# A nanobody against required for excision 1-B domain-containing protein

The surface this nanobody covers is mostly helical, with hydrophobic side chains set among charged ones. It belongs to required for excision 1-B domain-containing protein, isoform X2, from Oncorhynchus, and the sequence used may be a single domain. All structures and binding effects described here come from computation, and none has been measured.

Target sequence: MVPTDFQTLVHRFYAVQAERVEAYRLFDEGHEAYLRTGPHYDFDHYRQLVHEITQAFCGLSKEVLEIKERLHQDFDRPDLSEHIDKLQKKEKQKLELAMISRIRCVTEELEQIPARPVAL

Starting nanobody: QVQLVESGGGLVQAGGSLRLSCAASGFTSVYLELAWYRQAPGKEREWVAAIFLDGRITKYADSVKGRFTISRDNAKNTVYLQMNSLKPEDTAVYYCYVELAFPYWGQGTQVTVSA

This is the structural model for those sequences.
Amino acid sequence: MVPTDFQTLVHRFYAVQAERVEAYRLFDEGHEAYLRTGPHYDFDHYRQLVHEITQAFCGLSKEVLEIKERLHQDFDRPDLSEHIDKLQKKEKQKLELAMISRIRCVTEELEQIPARPVAL
Amino acid sequence: QVQLVESGGGLVQAGGSLRLSCAASGFTSVYLELAWYRQAPGKEREWVAAIFLDGRITKYADSVKGRFTISRDNAKNTVYLQMNSLKPEDTAVYYCYVELAFPYWGQGTQVTVSA
């Protein structure tokens, strides 16, 4: 167990939040880059982006869980731990909504492509 | 909350067929990619097949190409894995998997292929 004082835990929490903001930015940039590969979209690259972003957010969530548990166990702050739980739920929903809106946009573009006629 | 439920596993003789289902539900039913993985006893989980977006793009591991077909029913938000010409080496627990900001795994369904 790493020895950590209260202010260090708080600074770690804000650092994680800053990394979340950067991950959102990188996802937006990758989505825009994918759209610029049209009409021959580089879909394999886009799926790798989604995977990397998913791994990044999963890792950040594990760090927040550790901070939350230390606030409760080491500093007797279950109030802060509970507030972090509520924030985590909202951030997860926000991220999922952001990804859904991008993915739905890709799906709609594919649906606009005319079906290839069947050769007679 | 995203939930994945597999079904359709069972015992079948070599050369037989099974159809697996993965029903997705929860906060959102939209995903970029849904993949099937499998894990035989004592082995690492391995990728089998994937279906993308509205089902127009599919990919398969070399070991299952020509035998397995992945498809999607968008109205039911369900993905299927049709497994034909099954071999004993296809014996495994089959999992469906989605990434939507977090990794989501189903509970798995057992497929056993007897010689």

Residues are numbered sequentially along each chain, without an antibody numbering scheme. The nanobody's first two binding loops, CDR1 and CDR2, lie mainly around target Phe43, Arg47, Ile100 and Ile103. The third, CDR3, reaches from target His51 to Cys58 and from Lys92 to Ile100. Every substitution is in the nanobody, and each design is built on, and compared with, the best design so far.

## CDR3 and its neighboring loops

The first design changes leucine 100 to asparagine and tyrosine 104 to leucine, both in CDR3. The leucine packs against target Met99 and Ile100, while the tyrosine touches target Lys92 and hydrogen-bonds to Glu96. Predicted affinity is lower, and the complex cannot be modelled reliably. Losing either a hydrophobic contact or a hydrogen bond could be responsible.

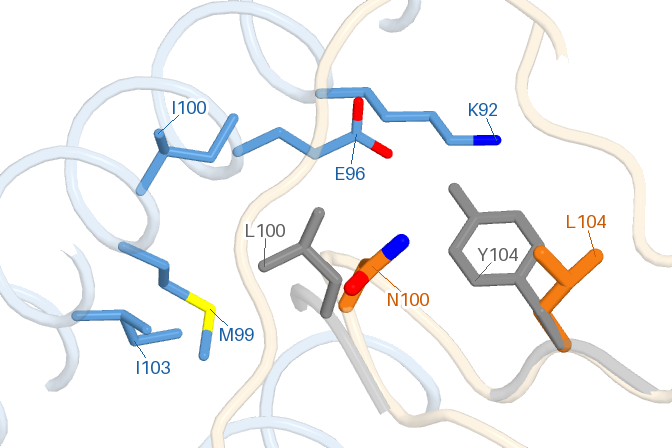
Leucine 100 to asparagine and tyrosine 104 to leucine, laid onto the earlier pose, with old side chains gray, new ones orange and target Lys92, Glu96, Met99 and Ile100 blue. These views use one predicted model apiece and draw its polar contacts as dashes; only those that persist from model to model count as bonds in the text.

Next come valine 30 to tryptophan, phenylalanine 52 to tyrosine and proline 103 to isoleucine, one in each loop. The valine touches target Ile100, Ile103 and Arg104, the phenylalanine Phe43 and Arg47, and the proline Cys58. This design is predicted to bind more tightly, and all three substitutions are kept. Trp30 trades target Ile103 for Thr107, Tyr52 retains both partners, and the new isoleucine meets target Thr54. Nanobody Leu32 loses target Phe43 and Tyr46. The broad tryptophan ring may cover the helix better, but its share of the gain is unknown.

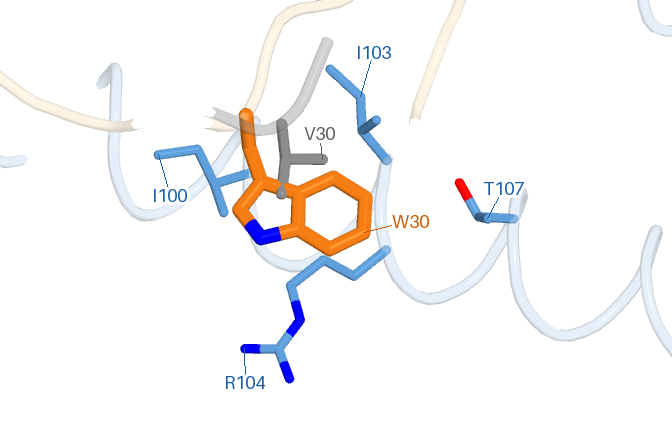
Valine 30 to tryptophan, with target Ile100, Ile103, Arg104 and Thr107.

Phenylalanine 27 to asparagine, in CDR1, is paired with phenylalanine 102 to leucine, in CDR3. The first ring only grazes target Glu96, whereas the second packs against target Cys58, Lys92 and Leu95. Predicted affinity is much lower, and no dependable pose emerges. The better-packed ring at 102 seems the greater loss, although Phe27 may support its own loop.

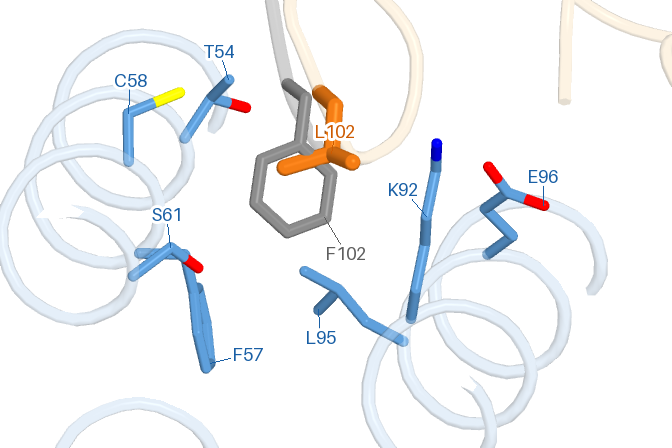
Phenylalanine 102 to leucine, with target Phe57, Cys58, Lys92 and Leu95.

Leucine 100 to tryptophan enlarges the side chain resting on target Met99 and Ile100. The substitution is predicted to impair binding. Tryptophan keeps both partners and adds target Glu96 and Ile103, but nanobody Ala101 loses target Met99. The extra bulk may disturb the loop, so a wider reach need not mean a better fit.

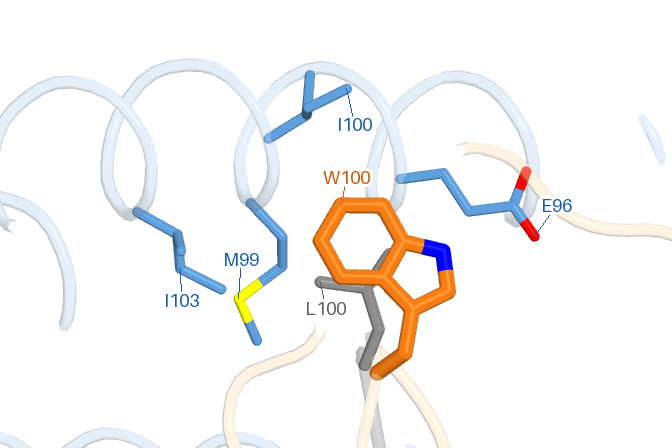
Leucine 100 to tryptophan, with target Glu96, Met99, Ile100 and Ile103.

Tyrosine 104 to arginine replaces a residue that now hydrogen-bonds to target Lys92 and Glu96. The design is predicted to bind more weakly, and its placement is uncertain. Arginine could pair with the glutamate, but it may also be repelled by the lysine, and it lacks tyrosine's rigid ring.

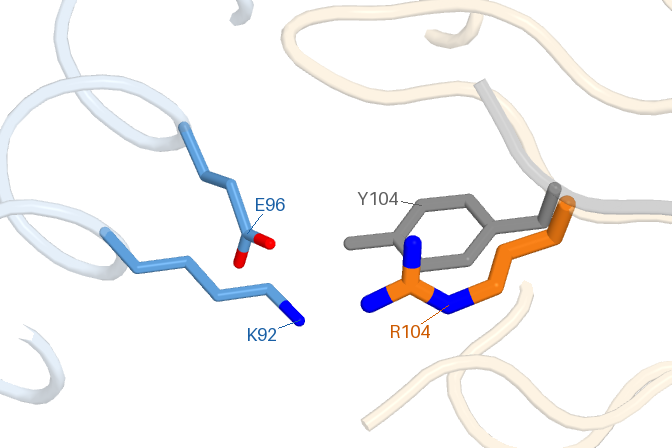
Tyrosine 104 to arginine, with target Lys92 and Glu96.

Another design combines leucine 32 to isoleucine in CDR1 with alanine 101 to serine and phenylalanine 102 to glutamine in CDR3. The leucine touches target Arg47 and Val50, the alanine Leu95, Glu96 and Met99, and the phenylalanine Cys58, Lys92 and Leu95. Predicted affinity is lower. The nanobody adopts a different pose, with Ile32 adding target Phe43 and His51, Ser101 moving to target Thr54 and Gln55, and Gln102 finding no stable partner. Polar side chains probably suit the patch around target Leu95 poorly.

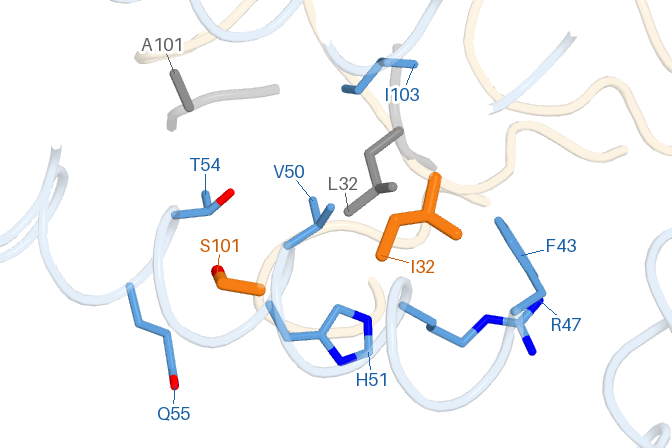
Leucine 32 to isoleucine and alanine 101 to serine, with target Phe43, Arg47, Val50, His51, Thr54 and Gln55.

Tyrosine 97 to alanine removes a ring at the base of CDR3 that only brushes target His51. It is predicted to impair binding severely, and the model settles on no clear pose. So light a contact does not explain this; the ring may instead brace the loop.

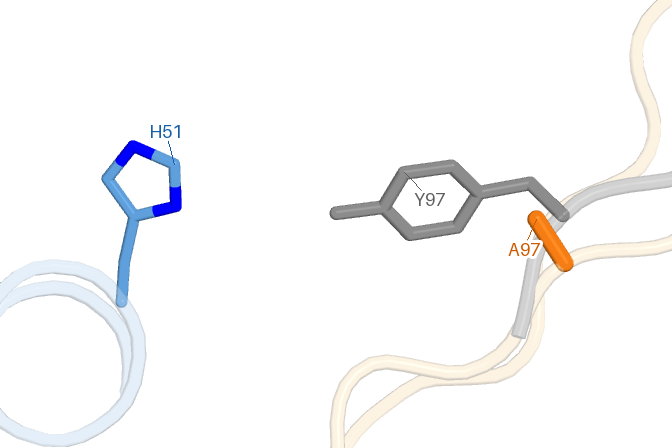
Tyrosine 97 to alanine, with target His51.

## The CDR2 side and the middle of CDR3

Lysine 59 to phenylalanine, in CDR2, comes with leucine 100 to histidine. The lysine forms a salt bridge with target Asp44, touches Leu120 and lies near the like charge of Arg47; the leucine packs on target Met99 and Ile100. This design is predicted to bind far more weakly and has no trustworthy pose. It removes a charge pair and puts a polar ring at a hydrophobic site, and either could be costly.

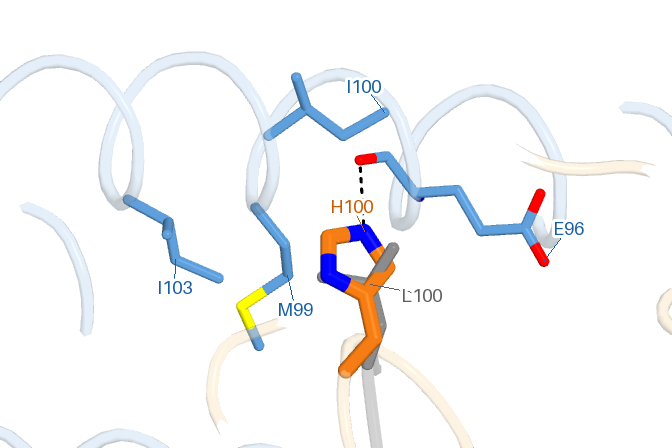
Leucine 100 to histidine, with target Glu96, Met99, Ile100 and Ile103.

Isoleucine 57 to tryptophan alters a CDR2 residue that packs against target Phe43. Predicted affinity is lower. The tryptophan keeps that contact and adds target Leu110, so the contacts alone offer no explanation.

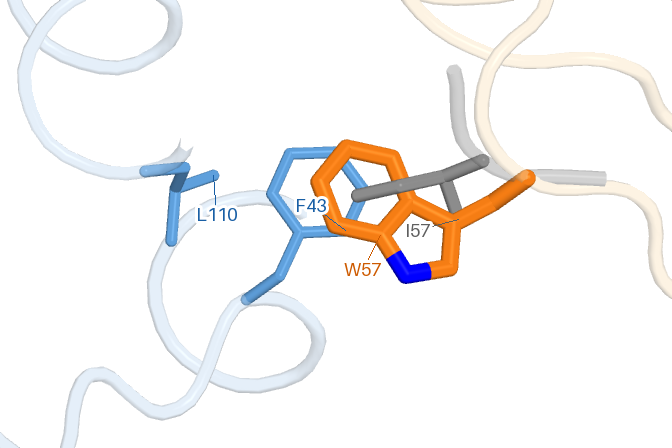
Isoleucine 57 to tryptophan, with target Phe43 and Leu110.

Aspartate 54 to tyrosine and alanine 101 to valine are made together. The CDR2 aspartate sits near the like charge of target Glu111, and the alanine lies against target Leu95, Glu96 and Met99. The pair is predicted to impair binding greatly, leaving the pose unresolved. Any relief of repulsion may be outweighed by crowding at 101 or by a change in the shape of CDR2.

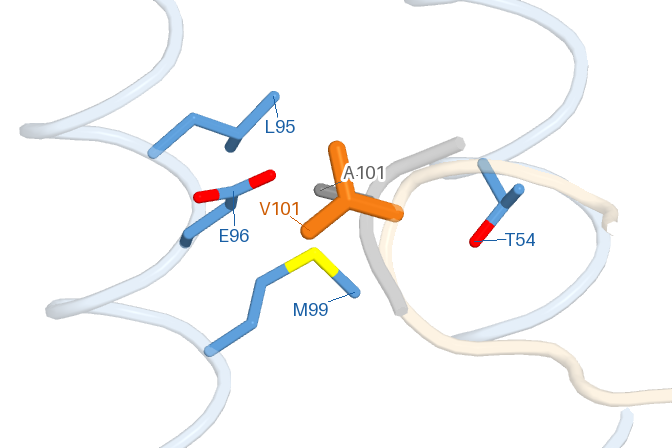
Alanine 101 to valine, with target Thr54, Leu95, Glu96 and Met99.

Isoleucine 57 to methionine puts a flexible chain in place of the branched one touching target Phe43. The design is predicted to bind more weakly, with no reliable placement. Since tryptophan also falls short, isoleucine's compact shape may matter more than hydrophobicity alone.

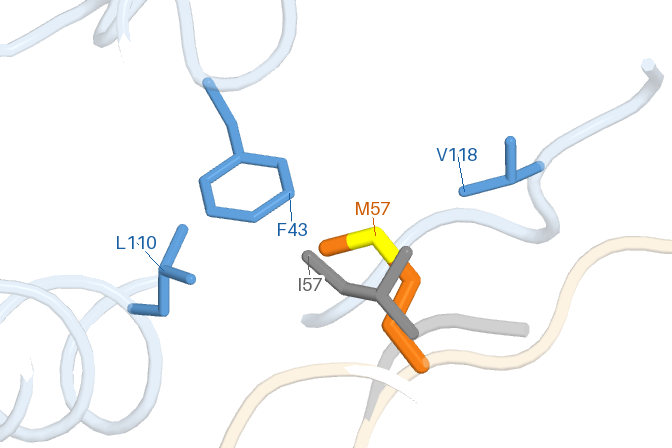
Isoleucine 57 to methionine, with target Phe43, Leu110 and Val118.

Leucine 100 to arginine and alanine 101 to tryptophan change adjacent residues that together cover target Leu95, Glu96, Met99 and Ile100. Predicted affinity is far lower, and no convincing complex forms in the model. A charge and a bulky ring are probably hard to accommodate so close to the helix.

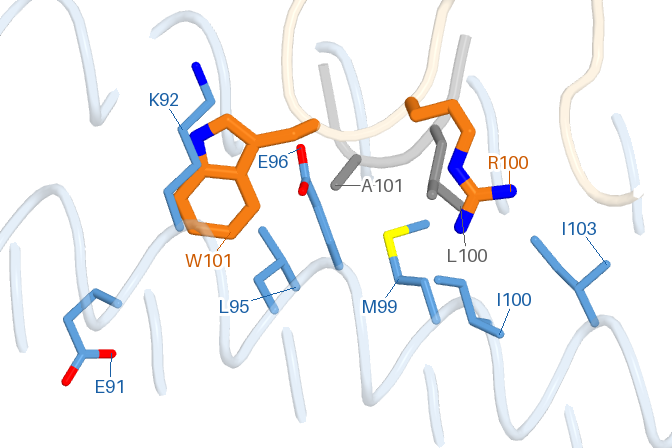
Leucine 100 to arginine and alanine 101 to tryptophan, laid onto the earlier pose, with target Leu95, Glu96, Met99 and Ile100.

Threonine 28 to serine, in CDR1, accompanies lysine 59 to arginine. The threonine touches target Ile100, and the lysine bridges to target Asp44 while lying near Arg47 and Leu120. These substitutions are predicted to improve binding, and both carry forward. Ser28 makes no lasting contact, and nanobody Leu100 and Ala101 lose target Met99. Arg59 retains the salt bridge without the other two neighbors. Better placement of its charge may help, though the two effects cannot be separated.

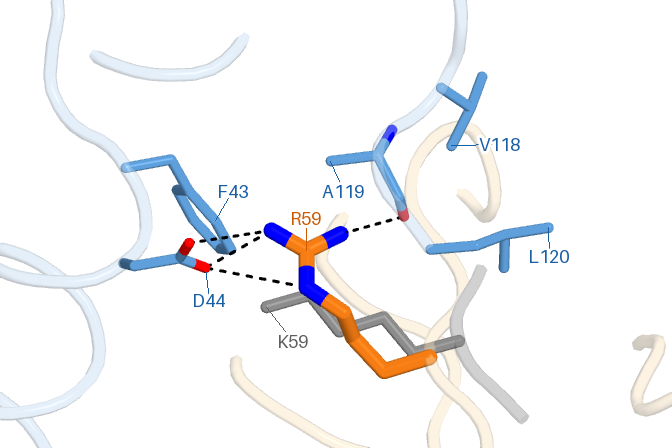
Lysine 59 to arginine, with target Phe43, Asp44 and Leu120.

## Around target Phe43 and Cys58

Leucine 53 to valine, in CDR2, and leucine 100 to glycine shrink side chains that touch target Phe43 and Ile100, respectively. The design is predicted to bind much more weakly, and its pose is uncertain. Both substitutions remove hydrophobic surface, and glycine may also loosen CDR3.

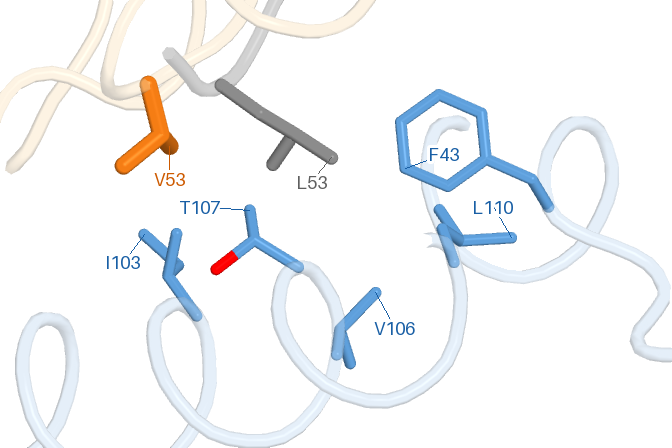
Leucine 53 to valine, with target Phe43, Ile103, Val106 and Leu110.

The next design makes three substitutions: tyrosine 52 to phenylalanine, leucine 53 to glycine and phenylalanine 102 to isoleucine. The tyrosine and leucine both touch target Phe43, with the tyrosine also on Arg47, while the phenylalanine meets target Cys58, Lys92 and Leu95. Predicted affinity is much lower, and the nanobody cannot be placed with confidence. Phe52 is compatible with the starting pose, so lost packing at 53 or 102 is the likelier cause.

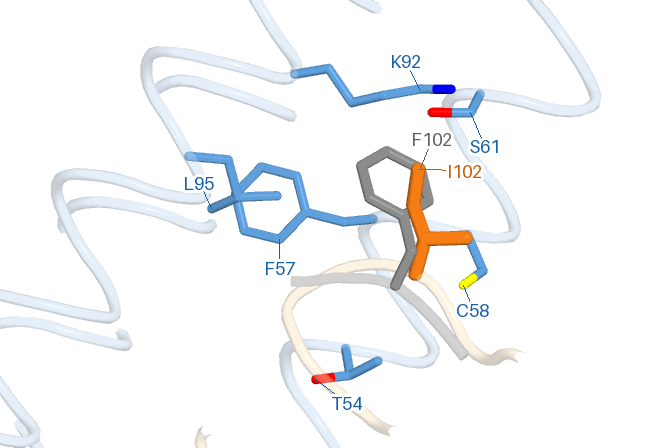
Phenylalanine 102 to isoleucine, with target Phe57, Cys58, Lys92 and Leu95.

Leucine 32 to phenylalanine enlarges the CDR1 residue touching target Arg47 and Val50. It is predicted to improve binding greatly and joins the best design so far. The ring keeps both partners and adds target Phe43, Tyr46 and Ile103, apparently filling a hydrophobic hollow between the helices. Nanobody Trp30 exchanges target Thr107 for Ile103, and nanobody Ala101 gains target Phe57. Hydrogen bonds to target Thr54 and Lys92 are lost, suggesting that the packing is worth more.

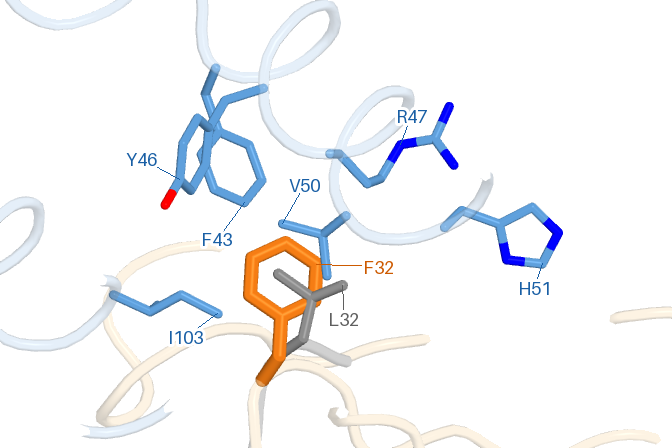
Leucine 32 to phenylalanine, with target Phe43, Tyr46, Arg47, Val50 and Ile103.

Arginine 59 to isoleucine is combined with phenylalanine 102 to tyrosine. The arginine pairs with target Asp44, and the phenylalanine now packs against target Phe57, Cys58, Lys92, Leu95 and Glu96. This design is predicted to bind far more weakly. Ile59 has no steady partner, Tyr102 gives up target Phe57 and Glu96 for Ser61, and nanobody Tyr104 loses its hydrogen bond to target Glu96. Both the missing salt bridge and the shifted ring may contribute.

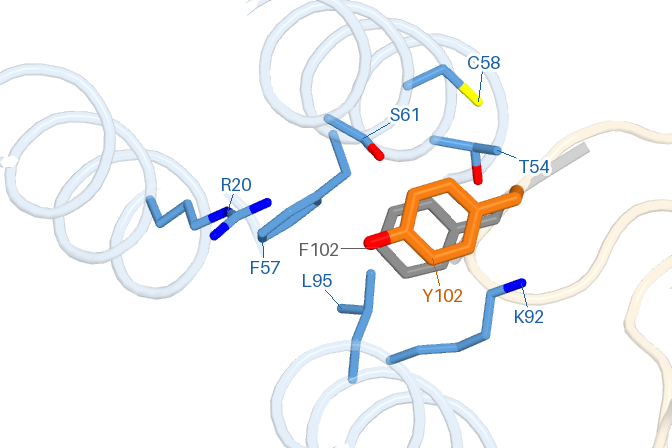
Phenylalanine 102 to tyrosine, with target Phe57, Cys58, Ser61, Lys92 and Leu95.

Phenylalanine 102 to tyrosine alone adds just a hydroxyl to the ring lying among target Phe57, Cys58, Lys92, Leu95 and Glu96. Predicted affinity is lower. Tyrosine retains only target Cys58 and Lys92, and nanobody Ala101 loses target Phe57, so the hydroxyl seems to fit poorly. The drop is smaller than in the previous design, which supports a role for Arg59.

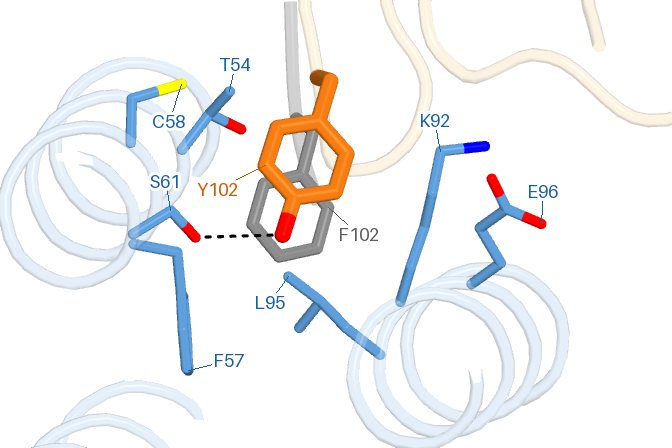
Phenylalanine 102 to tyrosine, with target Phe57, Cys58, Lys92, Leu95 and Glu96.

Phenylalanine 102 to isoleucine, by itself, puts a branched chain among those same target residues. The substitution is predicted to impair binding sharply. Isoleucine touches only target Lys92, while nanobody Ala101 loses target Phe57 and nanobody Tyr104 its hydrogen bond to target Glu96. The site appears to need a flat, nonpolar ring to span both helices.

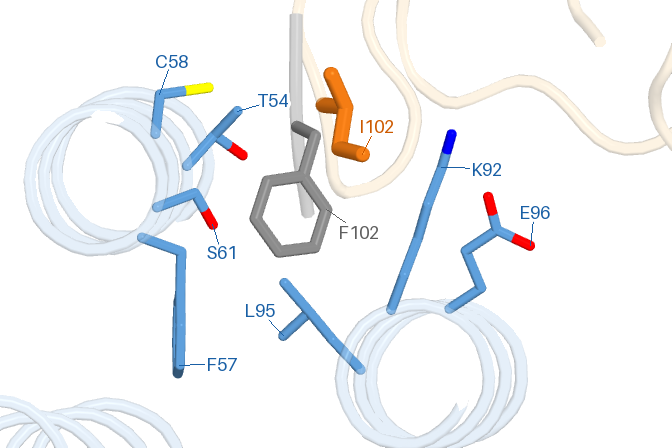
Phenylalanine 102 to isoleucine, with target Phe57, Cys58, Lys92, Leu95 and Glu96.

## What this target wants from a binder

The best design overall carries Ser28, Trp30, Phe32, Tyr52, Arg59 and Ile103 as its changes from the start. Its interface is modelled with confidence, and its predicted affinity is far higher than the starting nanobody's.

Final nanobody: QVQLVESGGGLVQAGGSLRLSCAASGFSSWYFELAWYRQAPGKEREWVAAIYLDGRITRYADSVKGRFTISRDNAKNTVYLQMNSLKPEDTAVYYCYVELAFIYWGQGTQVTVSA

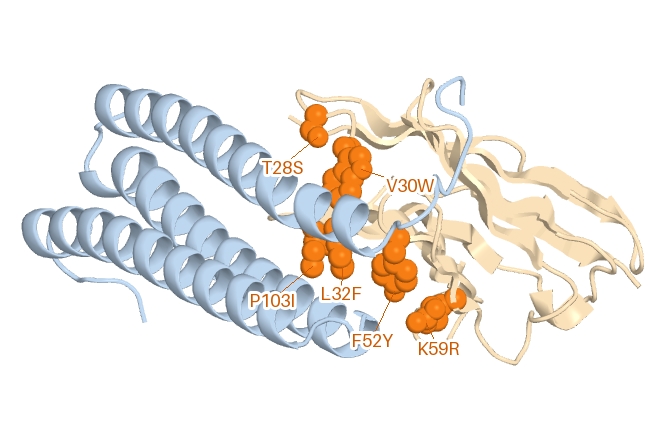
The whole final complex, with the target pale blue, the nanobody pale orange and the side chains that differ from the start as orange spheres.

The predictions favor phenylalanine at two anchoring positions: 32, among target Phe43, Tyr46, Arg47, Val50 and Ile103, and 102, among target Phe57, Cys58, Lys92 and Leu95. Between them, they favor a medium hydrophobic side chain, leucine, at 100 and probably a small one at 101. Target Phe43 is covered by nanobody Tyr52, Leu53 and Ile57, with isoleucine preferred over both alternatives tried at 57. Trp30 and Tyr52 belong to the best design, although neither substitution is tested alone.

At the polar edges, the predictions favor a positive charge at 59 facing target Asp44 and a tyrosine at 104 bonding to target Glu96. They also favor keeping nanobody Tyr97, however little it touches the target. They argue against polar or bulky replacements at 100 and 101, against shortening Leu53, and against adding a hydroxyl or removing the ring at 102, though the evidence at 53 and 101 comes only from combined substitutions.